# Editing a minibinder against a lysosomal aspartic protease

The target is the lysosomal aspartic protease of Plakobranchus ocellatus.

Target sequence: MISQRRVPIPVFSLYLNRYNSNGRDSMLIFGGSDRDYCTGGLIFTPLTAPRSWQFEVDGVEVSSRMKVVSDEPGRAELDTSTPLIHGPMEEVRMLHYLLGGKPHEKLPRTFVFDCSKVDSLPPVEFIVSGYRLPLSSRDYVIKEDQDGQITCFSAIAGLYWRKDTTPIWILGTAFMRAYYTLFDKGNSRVGFAKARH

Starting binder sequence: DRFRLRLYANPREEPGADREEAEVTVRRTGNQYYVDLKQFRDAIRLLIEASDDDGSFHANLQLYRNDDGDPTPLSDADFRVRIVED

All structures and outcomes here are computed predictions, not experimental measurements.

## Round 1: L37T/R82N

Problem: Would the L37T/R82N variant bind the target better or worse than the incumbent, here the starting design?

Solution: Far worse, by prediction. Binder Leu37, in the first helix, lies against target Ser26, Met27 and Leu28, while binder Arg82, in strand 6, touches target Ser81. The variant cannot be placed reliably on the target. Losing leucine's nonpolar surface is a plausible cause, but neither edit is tested alone.

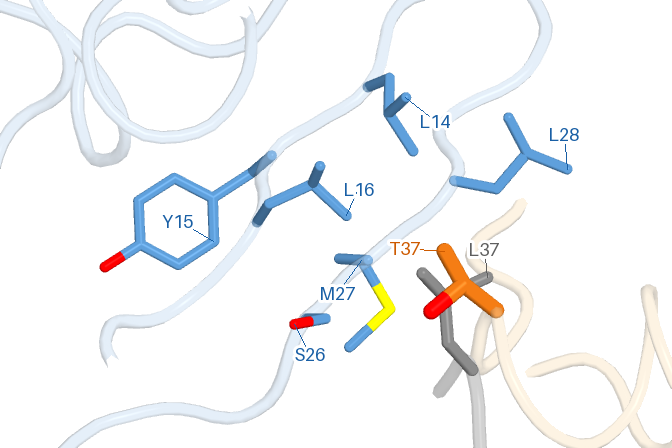
L37T beside target Ser26, Met27 and Leu28, with the old side chain gray, the new one orange and target residues blue. Throughout, dashed lines are the polar contacts of just the one model drawn; the discussion ignores those that don't recur across predictions.

## Round 2: L37Y/L74M

Problem: Is this binder improved by L37Y/L74M?

Solution: It appears not; predicted binding hardly changes, and the incumbent stays. Binder Tyr37 keeps the backbone hydrogen bond to target Ser26 and trades target Leu28 for Leu14 and Leu16. Binder position 74 only grazes the target either way. The binder shifts, and its Leu61 meets target Phe30 as its Tyr33, Leu63 and Ser75 let go, so gains and losses may cancel.

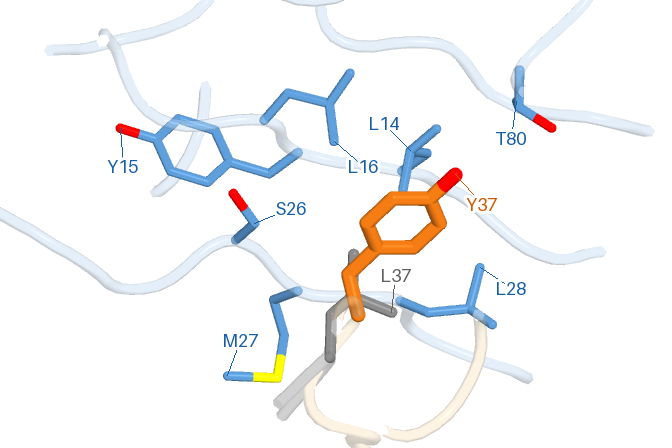
L37Y with target Leu14, Leu16, Ser26 and Leu28.

## Round 3: L37K/F40Y

Problem: Is the L37K/F40Y variant better, worse, or the same as the incumbent for binding the target?

Solution: Far worse, as modelled. Binder Leu37 and Phe40 both reach from the helix to target Leu28, and the variant yields no dependable complex. A charge and a hydroxyl probably suit this greasy patch poorly, though their shares of the loss are unknown.

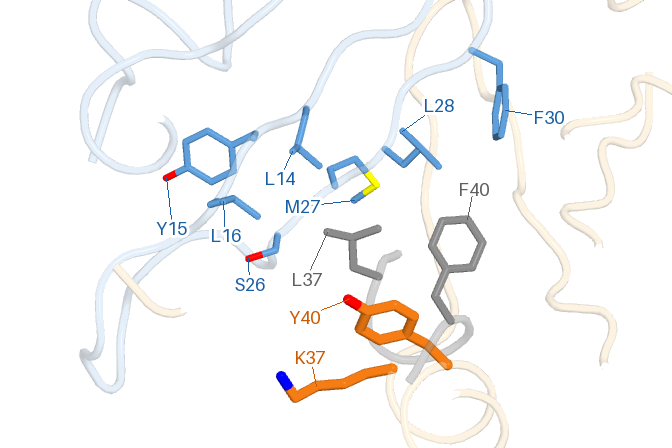
L37K/F40Y laid onto the incumbent's placement, near target Leu14, Met27 and Leu28.

## Round 4: V35Y/L63R

Problem: Consider V35Y/L63R. Does it raise, lower, or preserve binding to the target?

Solution: It lowers predicted binding sharply. Binder Val35, in strand 4, pairs its backbone with target Leu28 and joins binder Leu63, from strand 5, against target Phe30. No trustworthy arrangement emerges for the variant. Tyrosine may crowd the paired strands, and arginine may bring charge into a nonpolar cluster.

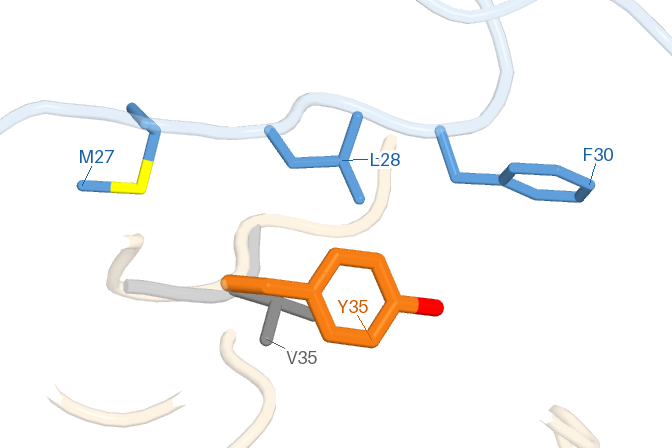
V35Y with target Met27, Leu28 and Phe30.

## Round 5: F40I/A77M

Problem: Would the F40I/A77M variant bind better or worse than the incumbent?

Solution: Neither; the prediction is about the same, and the edits are dropped. Binder Ile40 still touches target Leu28. In strand 6, binder Met77 keeps alanine's contact with target Phe12 but exchanges Phe30 for Leu28. Binder Tyr33 gains target Ile9, while binder Phe79 loses target Phe12, Leu14 and Leu28. Nonpolar contact seems merely to be redistributed.

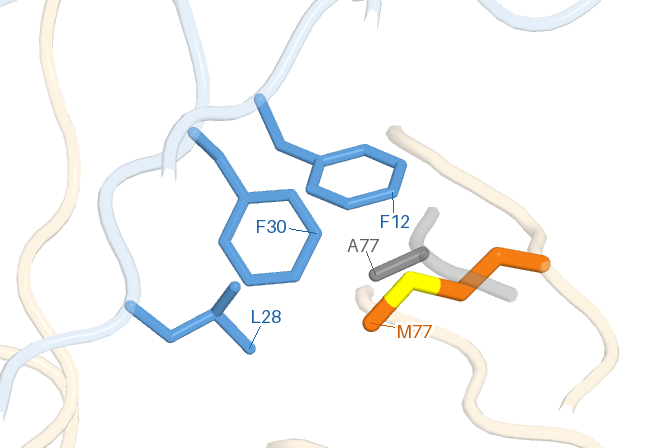
A77M with target Phe12, Leu28 and Phe30.

## Round 6: R82Q

Problem: Is this binder improved by R82Q?

Solution: It appears not; computed binding holds level, so the incumbent remains. Binder Gln82 rests on target Ser81 as arginine does, suggesting that this contact needs no positive charge. Binder Phe79 loses touch with target Leu14 and Leu28 at no evident cost.

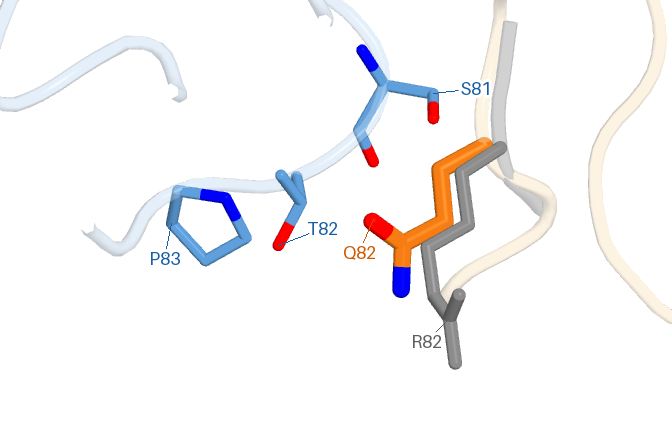
R82Q with target Ser81, Thr82 and Pro83.

## Round 7: D78T

Problem: Is the D78T variant better, worse, or the same as the incumbent?

Solution: About the same, by prediction, so it is not adopted. Binder Asp78, in strand 6, only brushes target Phe12 and Trp53, and threonine makes no lasting contact. Binder Asp36 picks up target Met27. The side chain at 78 seems to contribute little here.

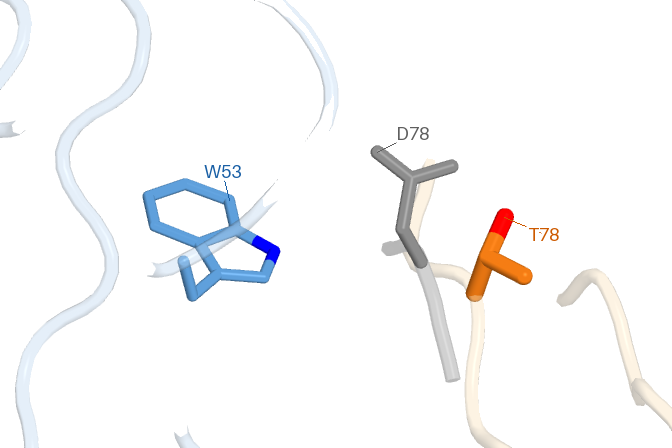
D78T with target Trp53.

## Round 8: Q32L/P73F

Problem: Consider Q32L/P73F. Does it raise, lower, or preserve binding?

Solution: It raises predicted binding, and the variant becomes the incumbent. In strand 4, binder Leu32 keeps glutamine's contacts with target Ile29, Gly31 and Gly32 but gives up a hydrogen bond to the backbone of target Ser33. Binder Pro73 skims target Pro8, whereas Phe73 has no consistent partner.

Elsewhere, binder Phe79 loses target Leu14 and Leu28, and binder Arg80 loses its salt bridge to target Asp79. Leucine may suit the surface around target Ile29 better, but the contacts do not explain the gain, and neither edit can claim it alone.

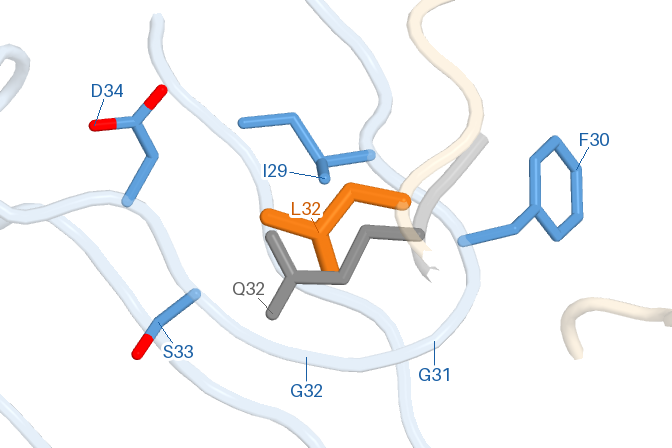
Q32L with target Ile29, Gly31, Gly32 and Ser33.

## Round 9: R27Y/L63Q

Problem: Would the R27Y/L63Q variant bind better or worse than the incumbent?

Solution: Far worse, according to the prediction. Binder Arg27, in strand 3, scarcely reaches target Tyr37, while binder Leu63 sits against target Phe30. The variant has no credible placement. As in round 4, a polar replacement for Leu63 accompanies a large loss, hinting that this position should be nonpolar, although another edit is present each time.

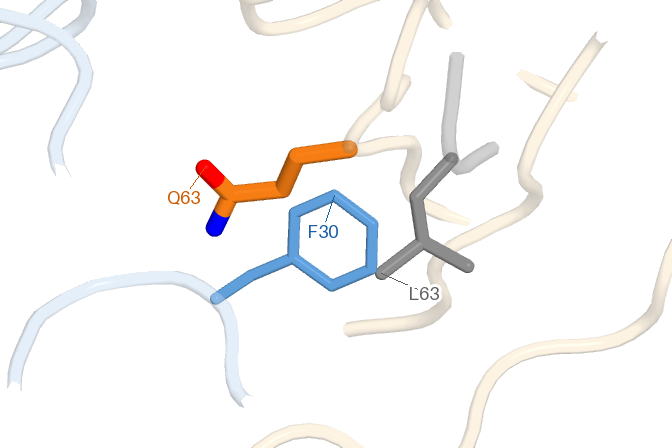
L63Q laid onto the incumbent's placement, beside target Phe30.

## Round 10: D36E

Problem: Is this binder improved by D36E?

Solution: It appears not; predicted binding worsens greatly. Binder Asp36, in strand 4, touches target Met27 and the similarly charged Asp25. Glutamate keeps these neighbours, but the binder sits differently on the target. The longer acid may be harder to fit beside another negative charge, though the contacts alone do not show why.

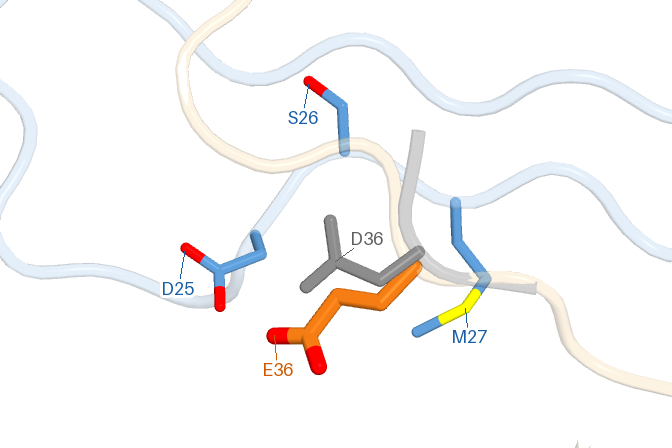
D36E with target Asp25, Ser26 and Met27.

## Round 11: V35Y/S75K

Problem: Is the V35Y/S75K variant better, worse, or the same as the incumbent?

Solution: Far worse, as computed. Binder Val35 and Ser75, in strands 4 and 6, both touch target Phe30, and the variant finds no reliable fit. Tyr35 is shared with round 4, which casts suspicion on its bulk, but a lysine beside the target's ring could also hurt.

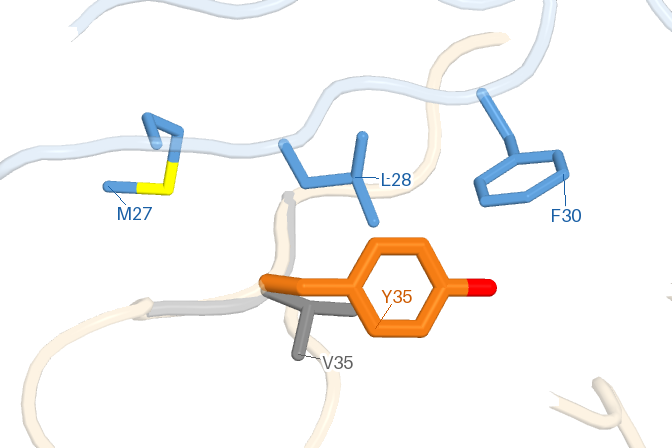
V35Y near target Met27, Leu28 and Phe30.

## Round 12: F79L

Problem: Consider F79L. Does it raise, lower, or preserve binding?

Solution: It raises modelled binding and is carried forward. In strand 6, binder Phe79 contacts target Phe12 and Thr80; leucine keeps Phe12 and reaches target Phe183 instead of Thr80. Next door, binder Arg80 regains a backbone hydrogen bond with target Ser81. The smaller nonpolar side chain probably lets the strand settle more snugly.

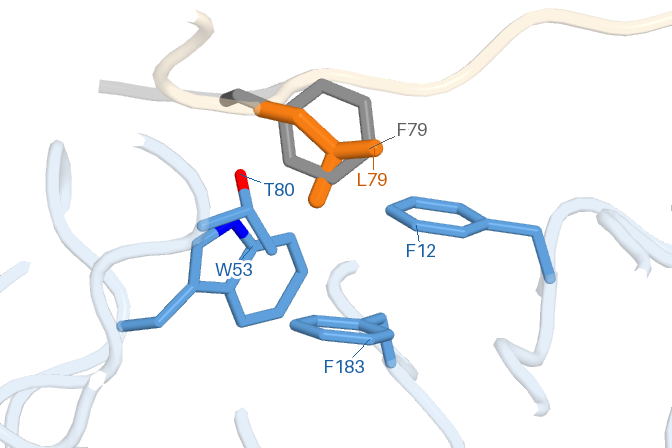
F79L with target Phe12, Trp53, Thr80 and Phe183.

## Round 13: S75L/R80S

Problem: Would the S75L/R80S variant bind better or worse than the incumbent?

Solution: Worse, by prediction. In this incumbent, binder Arg80 forms a salt bridge with target Asp79 and hydrogen bonds with target Thr80 and Ser81. Serine holds none of them. Binder Leu75 keeps target Phe30 and adds Ile9, but the binder shifts, and among other changes its Asp36 and Leu37 leave target Met27. The lost polar anchor likely outweighs the added nonpolar contact, though the edits are not separated.

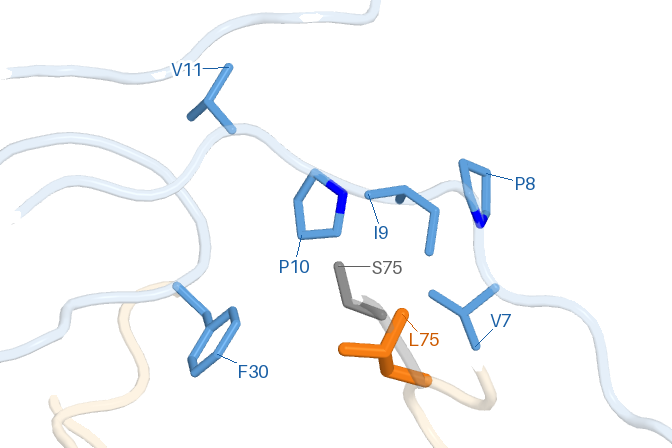
S75L with target Ile9 and Phe30.

## Round 14: Y34F/D67V

Problem: Is this binder improved by Y34F/D67V?

Solution: It appears not; expected binding worsens. Binder Tyr34, in strand 4, lies across target Met27, Ile29, Asp34 and Tyr37. Phenylalanine keeps that footprint but lacks the hydroxyl to hydrogen-bond with target Asp34, and binder Ala77 loses target Phe30. The missing bond is a likely cause, although binder loop position 67, with no stable target contact, could act indirectly.

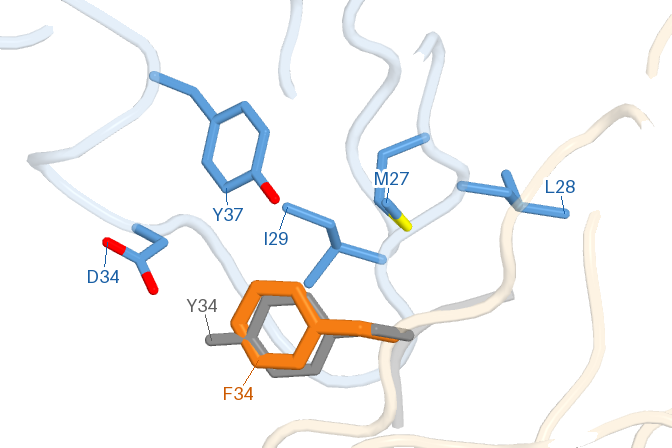
Y34F with target Met27, Ile29, Asp34 and Tyr37.

## Round 15: L5I/Y34G

Problem: Is the L5I/Y34G variant better, worse, or the same as the incumbent?

Solution: Far worse, in the prediction. Glycine removes the whole side chain of binder Tyr34 and tends to destabilize strands. L5I reshapes a strand 1 residue that touches target Phe30. No convincing complex results, so blaming the more drastic glycine edit remains an inference.

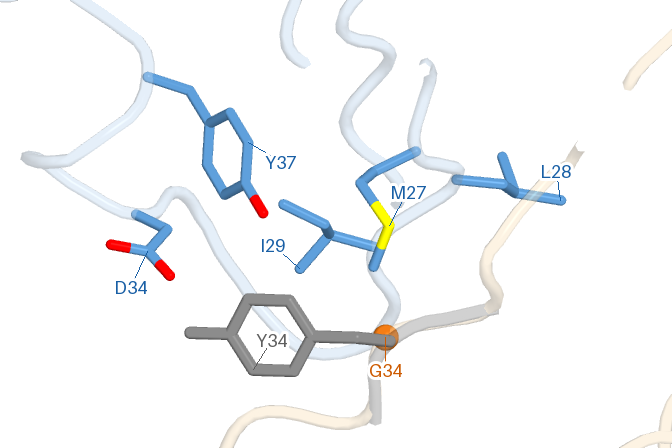
Y34G with target Met27, Ile29, Asp34 and Tyr37.

## Round 16: L37I/D78T

Problem: Consider L37I/D78T. Does it raise, lower, or preserve binding?

Solution: It raises predicted binding, and both edits are kept. Binder Ile37 retains the backbone bond to target Ser26 and contact with Met27, but leaves target Leu14 and Leu28. Binder Phe40 now meets target Leu28, and binder Tyr33 meets target Phe30. The binder's backbone at 78 bonds to target Trp53 before and after.

D78T alone is neutral in round 7, which points to isoleucine letting its neighbours fit better, although that test uses an earlier incumbent.

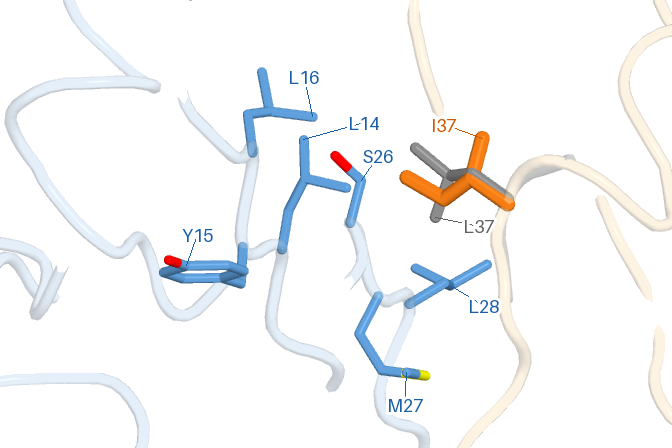
L37I with target Leu14, Ser26, Met27 and Leu28.

## The resulting design

The best design carries Q32L/L37I/P73F/D78T/F79L and is predicted to bind far better than the start.

Final sequence: DRFRLRLYANPREEPGADREEAEVTVRRTGNLYYVDIKQFRDAIRLLIEASDDDGSFHANLQLYRNDDGDPTFLSDATLRVRIVED

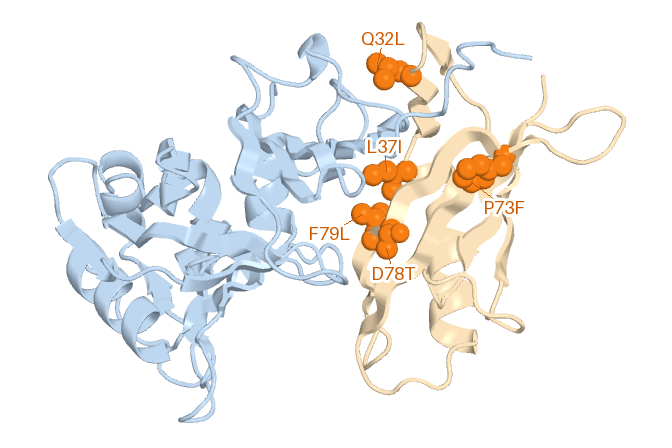
The final complex, with the target pale blue, the binder pale orange and side chains that differ from the start as orange spheres.

## What does this target want from a binder?

The predictions favor backbone pairing of binder positions 33, 35 and 37 with target Phe30, Leu28 and Ser26. Around it, the binder's nonpolar Leu5, Val35, Leu63 and Ala77 cover target Phe30, and its Phe40 covers target Leu28. Binder position 37 appears to need a hydrophobic side chain, with isoleucine in the best design. Leucine outperforms phenylalanine at 79, beside target Phe12 and Phe183, while binder Leu32 is supported only together with Phe73.

The favored polar anchors are binder Tyr34, bonded to target Asp34, and binder Arg80, engaging target Asp79 through Ser81. The predictions argue against glutamate at binder position 36. Less certainly, because the edits come in pairs, they also argue against threonine or lysine at 37, polar residues at 63, tyrosine at 35, and removal of either anchor.